# Reading a nanobody interface on acylphosphatase, one change at a time

## The surface under the binder

The target is acylphosphatase, a small enzyme that hydrolyses acylphosphates; the sequence shown may be one domain of it. The binder covers a helix and a neighboring strand. The helix offers K55, V58, K59, Y62 and N63, a mix of long charged side chains, a small greasy patch and an aromatic ring. The strand region offers V70 to V75 and W77, including exposed backbone and the acidic D71 and D74.

Target sequence: MIKQIKIKVYGQVQMVMFRDSVRRQAKKLGLTGWVKNEPDDTVQIFAEGDEEGLKELVKWCYNGPVLARVDKIDVEWGEATGKFDKFKIE

The binder is a nanobody, numbered here sequentially along its chain.

Starting binder sequence: EVQLVESGGGVVQPGGSLRLSCVASRIIVSETYMAWYRQTPGNQRDWLATIWIDGRLNYADSVKGRFTVSRDNAKNTVYLQMNSLRPEDTALYYCRDQLLGYWGQGTLVTVSS

In silico complex, binder last:
Amino acid sequence: MIKQIKIKVYGQVQMVMFRDSVRRQAKKLGLTGWVKNEPDDTVQIFAEGDEEGLKELVKWCYNGPVLARVDKIDVEWGEATGKFDKFKIE
Amino acid sequence: EVQLVESGGGVVQPGGSLRLSCVASRIIVSETYMAWYRQTPGNQRDWLATIWIDGRLNYADSVKGRFTVSRDNAKNTVYLQMNSLRPEDTALYYCRDQLLGYWGQGTLVTVSS
């Protein structure tokens, strides 16, 4: 089932290659959308694709890249818009 | 449909202890990220602790050392052991599946003399 997820990642997660790593994982999982750094020091992810692929992306985010420390993650599930054809860093 | 049912709330004096339970159905607690939150009136829900799929535990600074999360996979249940309770711990306590985003209904904890 094609779904949408918003993922907000808290911790020491900026300046540690998090966004590039998310893009690589999203591409591997066939997901579209974007990832960006937010002014509150979090990483925000907006992803669409197969529900199981989106769950795997969340699980990956809990560990993150080697230099990151992930403290918590908030998720919000929704219906896919179909507006994205790739996964971008914003 | 996923259901999370918290229990174990009640009234306790400062310095006391309570153990909260969260029984899950239609999900397996060892296959997701289970968390505890609390909420006071007029405020957003505050994250307290998460137990990860691999058993790792992470706590908010405000409860570290006083609260302990555990998981009983045979009962599909997550616990929050709350020790050294203070009046500021008075809140509605929720468990949450942080992979799928489901919330429980909450259980009320009141710390009062």

In the starting model, Y33 in CDR1 packed against K59 and Y62. From CDR2, W52 lay on Y62, I53 on K59, and R56 and N58 hydrogen-bonded to N63 and the backbone of D71. CDR3 supplied R96, Q98, L99 and L100, while the framework residues Y37 and W47 reached D74 and K72.

No laboratory measurements stand behind this account: structures and binding effects alike are computed. Each step altered the current best design, called the reference. A change that raised predicted affinity was carried forward; otherwise the reference stayed as it was.

## CDR1, CDR2 and the tip of CDR3

Step 1 was Y33I + L100E. On the binder, Y33 packed on the target's K59 and Y62, and L100 on K55. Predicted affinity fell sharply, and the model could not place the altered complex with confidence, so no new contacts can be read. Isoleucine lacks tyrosine's aromatic ring, which may have mattered beside Y62, but the pair cannot be separated here.

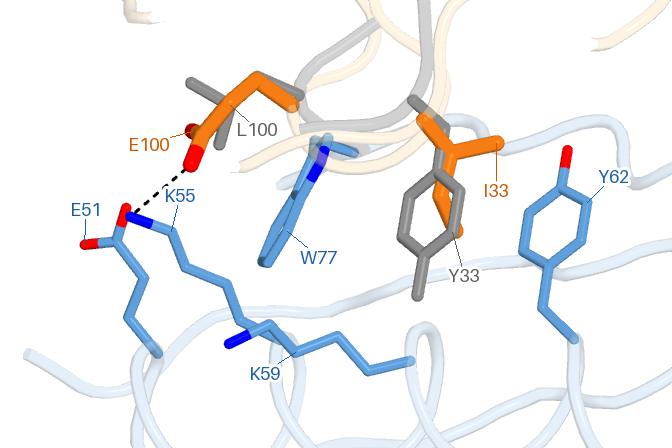
Close-up of Y33I + L100E with target residues E51, K55, K59, Y62 and W77; the old side chains are gray, the new ones orange and the target's residues blue. Each close-up shows one of several predicted models, with close polar atoms joined by dashes; the description keeps to bonds found in a majority of the models.

Step 2 was L100I + G101Y. L100 again started on K55, while G101 made only slight contact with V75. The result was a large predicted loss, with no reliable placement to inspect. A bulky tyrosine in place of glycine may have crowded the loop, though L100I could also have contributed.

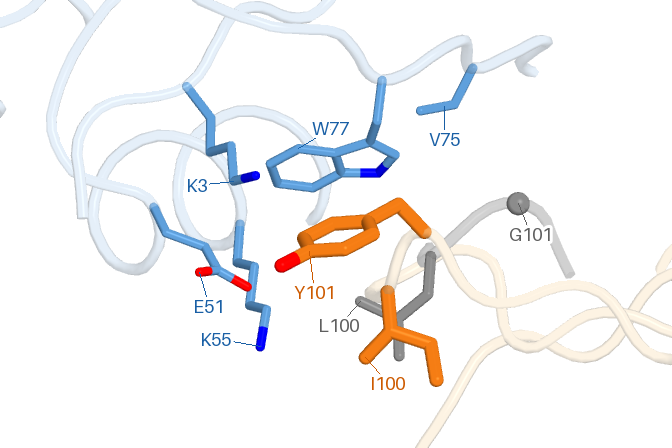
Close-up of L100I + G101Y with target residues K3, E51, K55, V75 and W77.

Step 3 moved to CDR2 with W52L + N58L. W52 packed on Y62, and the N58 side chain hydrogen-bonded to the backbone of D71. Predicted affinity dropped by a large margin, and the modelled pose was too uncertain to interpret. Leucine cannot hydrogen-bond through its side chain, so losing N58's polar group is one plausible cause; the loss of W52's ring is another.

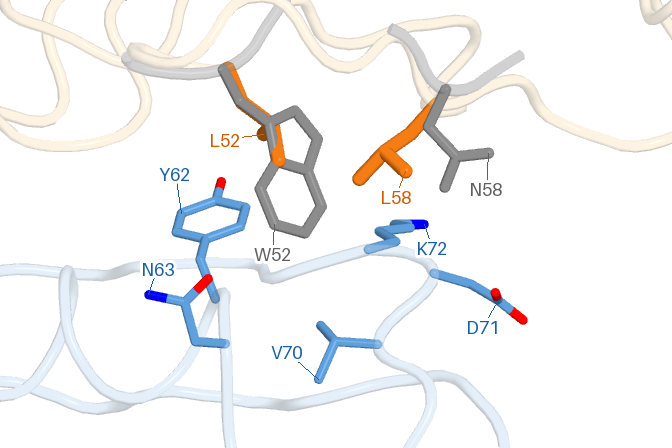
Close-up of W52L + N58L with target residues Y62, N63, V70, D71 and K72.

## CDR3 between helix and strand

Step 4 was R96N + L99Y. R96 formed a salt bridge with D74 and a side-chain hydrogen bond to the backbone of V75. L99 packed on K55, V58 and K59, and its backbone hydrogen-bonded to W77. This pair brought a large predicted loss and left no dependable picture of the interface. Tyrosine is bulkier and more polar than leucine, which may suit the spot beside V58 poorly, but R96N was changed at the same time.

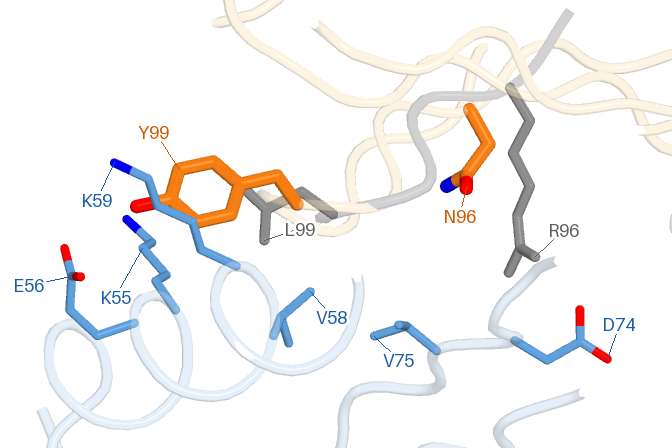
Close-up of R96N + L99Y with target residues K55, E56, V58, K59, D74 and V75.

Step 5 made a single change, Q98N. The Q98 side chain hydrogen-bonded to Y62 and to the backbone of I73. Predicted affinity rose, a plain gain, and Q98N joined the reference. N98 kept its side-chain bond to the I73 backbone and now met Y62 through its own backbone; W52 gained a hydrogen bond to the backbone of Y62. The salt bridge between R96 and D74 disappeared, so the gain came despite that loss. Asparagine keeps glutamine's amide on a shorter side chain, which may simply fit better here.

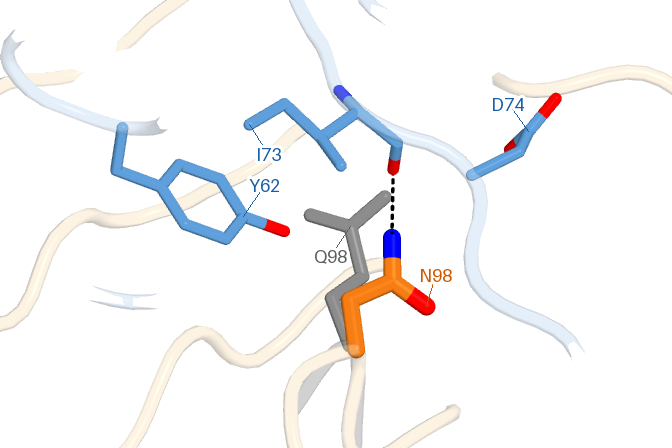
Close-up of Q98N with target residues Y62, I73 and D74.

Step 6 tried R56W + L99F on this new reference. R56 now made only marginal contact with Y62, while L99 still packed on K55, V58 and K59 and kept its backbone bond to W77. A steep fall in predicted affinity followed, without a trustworthy pose. Both new side chains are large and aromatic, so crowding is a reasonable guess, but neither was tested alone.

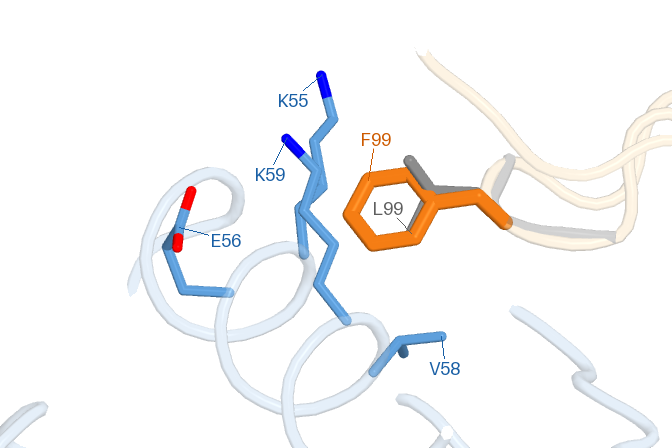
Close-up of L99F, with the variant laid onto the earlier design's pose, and target residues K55, E56, V58 and K59.

## CDR1 and CDR2 around Y62

Step 7 was Y33W alone. Y33 still rested on K59 and Y62. The prediction was a large loss, and the complex was not placed confidently. Tryptophan is aromatic too, so an aromatic ring is evidently not enough; its greater size may be the problem.

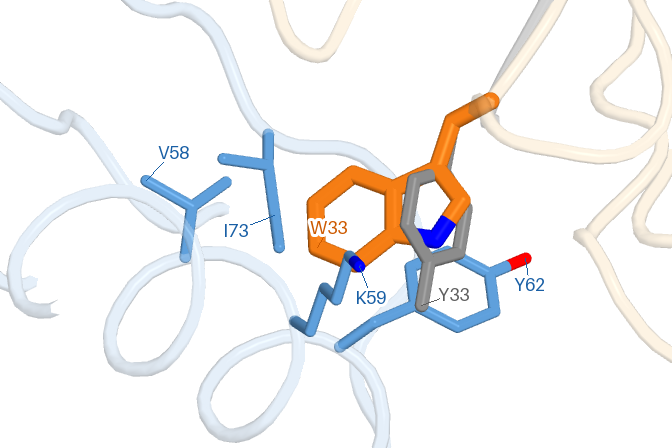
Close-up of Y33W with target residues V58, K59, Y62 and I73.

Step 8 was E31D + W52R. E31 had no steady contact with the target, whereas W52 packed on Y62 and D71 and hydrogen-bonded to the backbone of Y62. Predicted affinity rose plainly, and both changes entered the reference. R52 still packed on Y62, and its side chain now hydrogen-bonded to the backbone of both Y62 and V70. D31 remained without steady contact. N58 exchanged its hydrogen bond to the D71 backbone for packing on D71, and N98 lost its backbone bond to Y62. Arginine's long, polar side chain probably explains the added bond, although E31D was never isolated.

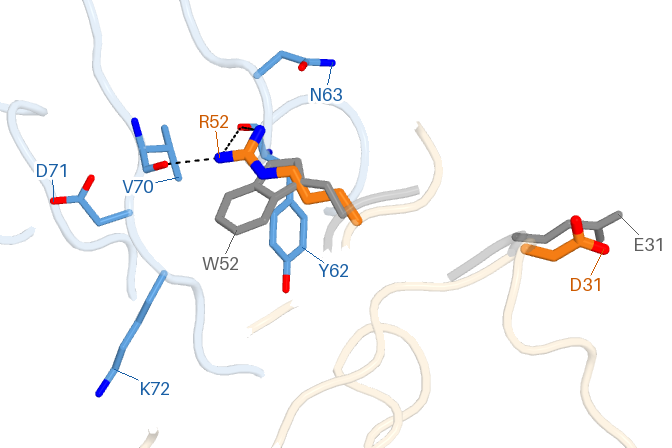
Close-up of E31D + W52R with target residues Y62, N63, V70, D71 and K72.

Step 9 returned to CDR1 with Y33I alone, replacing the tyrosine that packed on K59 and Y62. This gave a large predicted loss. Here the pose could be read: I33 touched Y62 but no longer K59, N58 stopped packing on D71, and N98 lost its hydrogen bond to the I73 backbone. Isoleucine is smaller and has no ring, which likely accounts for the reduced contact.

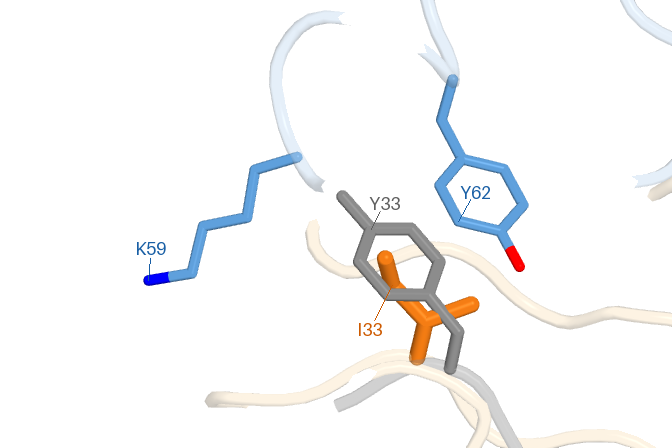
Close-up of Y33I with target residues K59 and Y62.

Step 10 was R52F + I53Y. R52 held the backbone of Y62 and V70 and packed on Y62; I53 packed on K59. Predicted affinity fell far below the reference, and the new arrangement could not be modelled with confidence. Phenylalanine cannot replace arginine's hydrogen bonds, a likely part of the cost, but I53Y may have added to it.

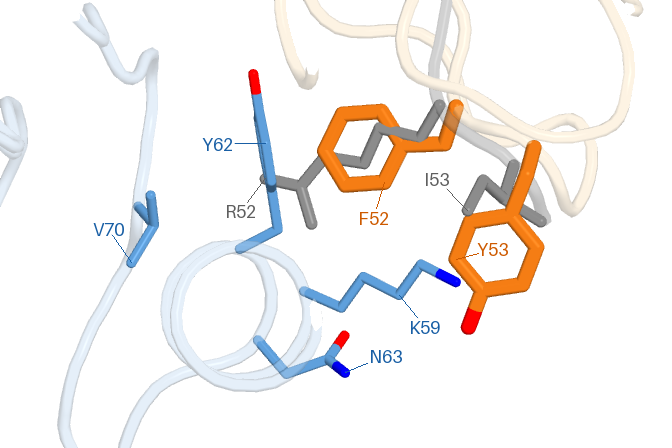
Close-up of R52F + I53Y with target residues K59, Y62, N63 and V70.

## CDR3 along the strand

Step 11 was R96K + G101I. The R96 side chain hydrogen-bonded to the backbone of V75, and G101 only grazed V75 and W77. The pair produced a plain predicted gain and was carried forward. K96 had no steady contact, while I101 packed on V75. N58 gained a hydrogen bond to the V70 backbone, and the N98 side chain gained one to Y62. In exchange, Y37 lost its hydrogen bond to D74 and L99 its packing on K59. Greasy isoleucine against greasy valine is the likeliest benefit, but the two changes were not separated.

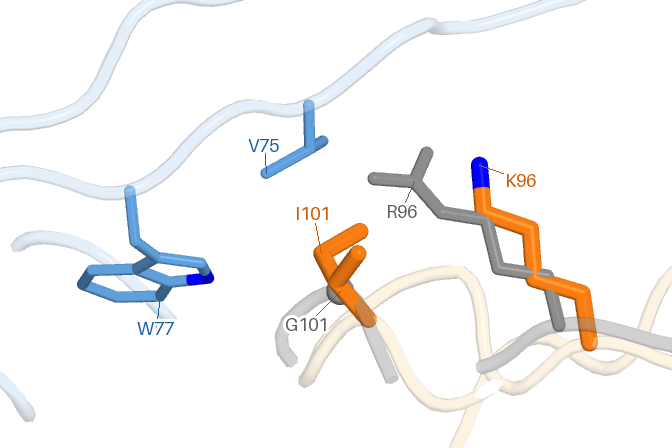
Close-up of R96K + G101I with target residues V75 and W77.

Step 12 was N58S + L99I. N58 hydrogen-bonded to the V70 backbone and packed on D71; L99 packed on K55 and V58, with its backbone bonded to W77. A large predicted loss resulted, again without a confident pose. Serine is polar but shorter than asparagine, and isoleucine is as greasy as leucine but shaped differently, so fit may be at issue in either place.

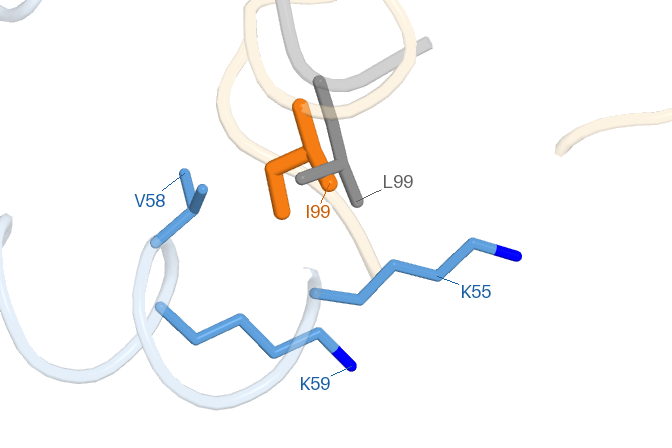
Close-up of L99I with target residues K55, V58 and K59.

## CDR2 and CDR1 beside the helix

Step 13 was R52L alone. R52 hydrogen-bonded to the backbone of Y62 and V70 and packed on Y62. Predicted affinity fell by a wide margin. L52 kept the packing on Y62 but made neither hydrogen bond, as expected of a side chain with no polar group. Packing alone apparently did not make up for them.

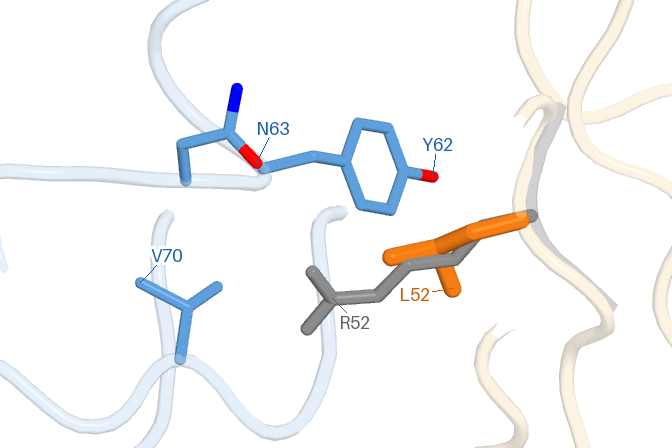
Close-up of R52L with target residues Y62, N63 and V70.

Step 14 was Y33F + R52E. Y33 packed on K59 and Y62, and R52 made the contacts just described. The outcome was another large predicted loss with no clear pose. Glutamate reverses arginine's charge, which may be the larger disturbance, but F33 also lacks tyrosine's hydroxyl, and the two effects are tangled.

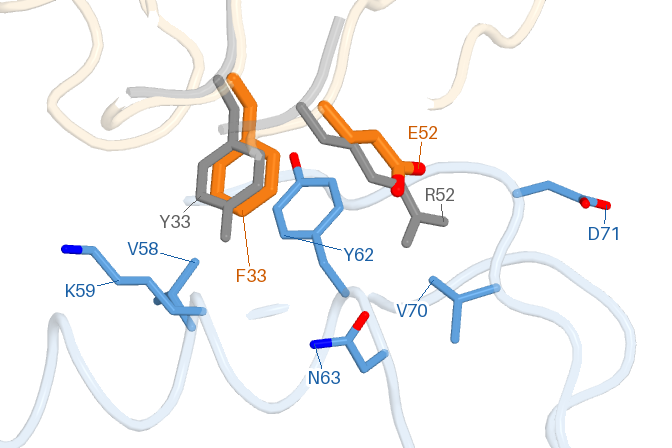
Close-up of Y33F + R52E with target residues V58, K59, Y62, N63, V70 and D71.

## Position 98, between Y62 and I73

Step 15 was N98I. The N98 side chain hydrogen-bonded to both Y62 and the backbone of I73. Predicted affinity fell sharply, and the model gave no firm placement. Isoleucine has no polar group to make either bond, which is the simplest explanation.

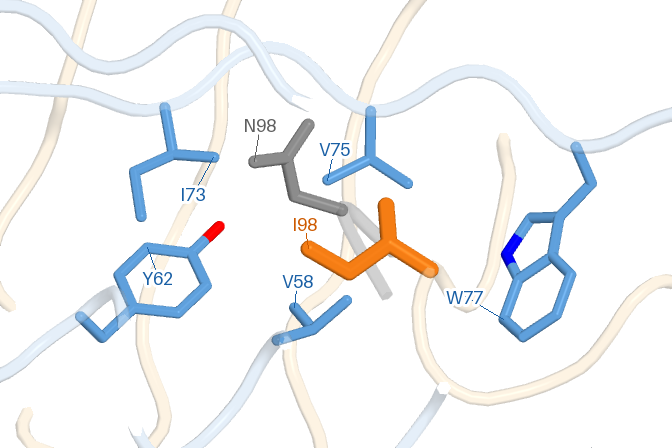
Close-up of N98I with target residues V58, Y62, I73, V75 and W77.

Step 16 was N98G, which removed the same side chain altogether. This too was a large predicted loss, and the pose stayed unresolved. Glycine leaves nothing to form the two side-chain bonds, and it is also more flexible.

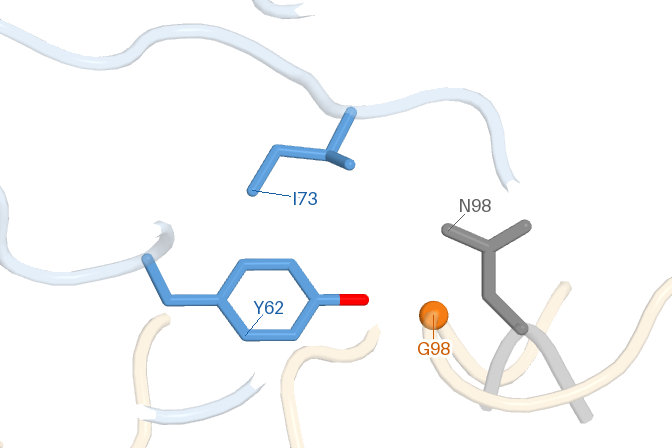
Close-up of N98G with target residues Y62 and I73.

Step 17 was N98E + L99D. N98 made the same two bonds, while L99 packed on K55 and V58 and bonded to W77 through its backbone. The prediction was much weaker binding, with no pose fit to read. Both changes add negative charge, and aspartate is a poor match for greasy V58, but the shares of the loss are unknown.

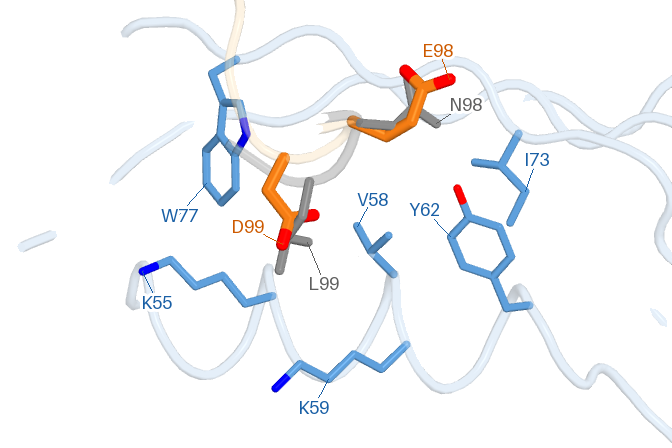
Close-up of N98E + L99D, with the variant laid onto the earlier design's pose, and target residues K55, V58, K59, Y62, I73 and W77.

## CDR2 and CDR3 across the interface

Step 18 was R52Q + N58L. R52 held the Y62 and V70 backbone and packed on Y62; N58 bonded to the V70 backbone and packed on D71. Predicted affinity dropped heavily. Q52 kept only its packing on Y62, and L58 had little contact with V70 or D71. Glutamine is polar but shorter than arginine and uncharged, while leucine cannot replace asparagine's hydrogen bond; either could have weakened the site.

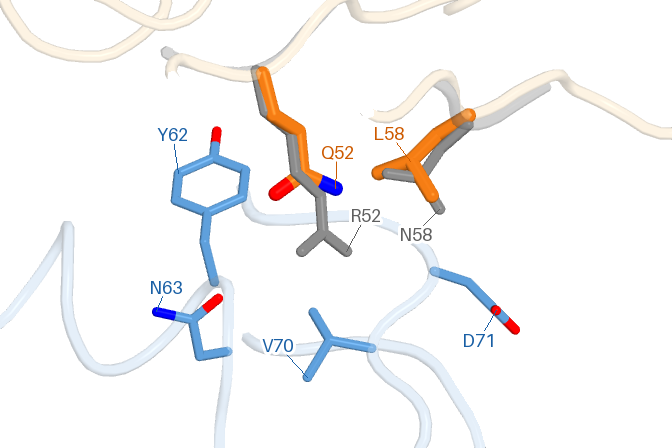
Close-up of R52Q + N58L with target residues Y62, N63, V70 and D71.

Step 19 was R52S + L99F. R52 had the same contacts as before, and L99 packed on K55 and V58 with its backbone bonded to W77. The pair caused a large predicted loss, and the resulting interface could not be resolved. Serine is too short to stand in for arginine's reach, and phenylalanine is bulkier than leucine, so both are suspects.

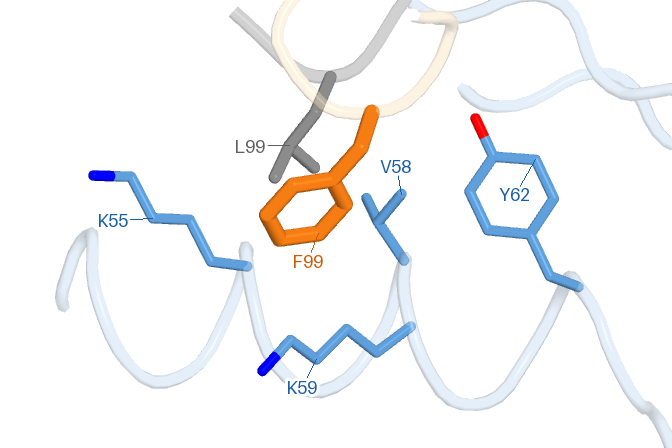
Close-up of L99F with target residues K55, V58, K59 and Y62.

## The final design

The best design overall was the reference set in step 11. It carries E31D, W52R, R96K, Q98N and G101I, and its predicted affinity is far above that of the starting binder.

Final binder sequence: EVQLVESGGGVVQPGGSLRLSCVASRIIVSDTYMAWYRQTPGNQRDWLATIRIDGRLNYADSVKGRFTVSRDNAKNTVYLQMNSLRPEDTALYYCKDNLLIYWGQGTLVTVSS

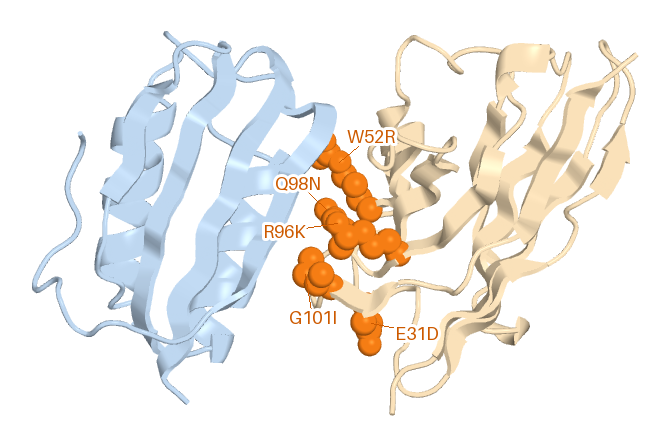
The whole final complex, with the target pale blue, the binder pale orange and the side chains that differ from the start shown as orange spheres.

## What this surface wants from a binder

Over the helix, the predictions favor tyrosine at position 33, where it packs on K59 and Y62. Isoleucine and tryptophan each cost much predicted affinity alone, so both the ring and its size seem to matter. Phenylalanine was tried only alongside R52E, which leaves the hydroxyl's role open.

Position 52 favors arginine, which packs on Y62 and hydrogen-bonds to the backbone of Y62 and V70. Leucine alone kept the packing and still lost heavily. Phenylalanine, glutamate, glutamine and serine also fared badly, though always with a second change.

Position 98 favors a short amide side chain. Asparagine was predicted to beat glutamine, while isoleucine and glycine each failed to hold that level. This spot, between Y62 and the I73 backbone, appears to need both hydrogen bonding and the right length.

Leucine at 99, near K55 and V58, and asparagine at 58, near V70 and D71, are best kept on present evidence. Every replacement tried at either position came with a large predicted loss, but always in a pair. The same caution covers L100, I53 and R56, which were changed less often and never alone.

Along the strand, isoleucine at 101 seems to suit V75, whereas tyrosine there appeared in a losing pair. The salt bridge from R96 to D74 looks dispensable: predicted affinity rose when it vanished, and rose again when K96 made no steady contact. Overall, the predictions favor polar side chains of the right length where target backbone is exposed, compact greasy ones beside the valines, and caution about bulk or negative charge in between.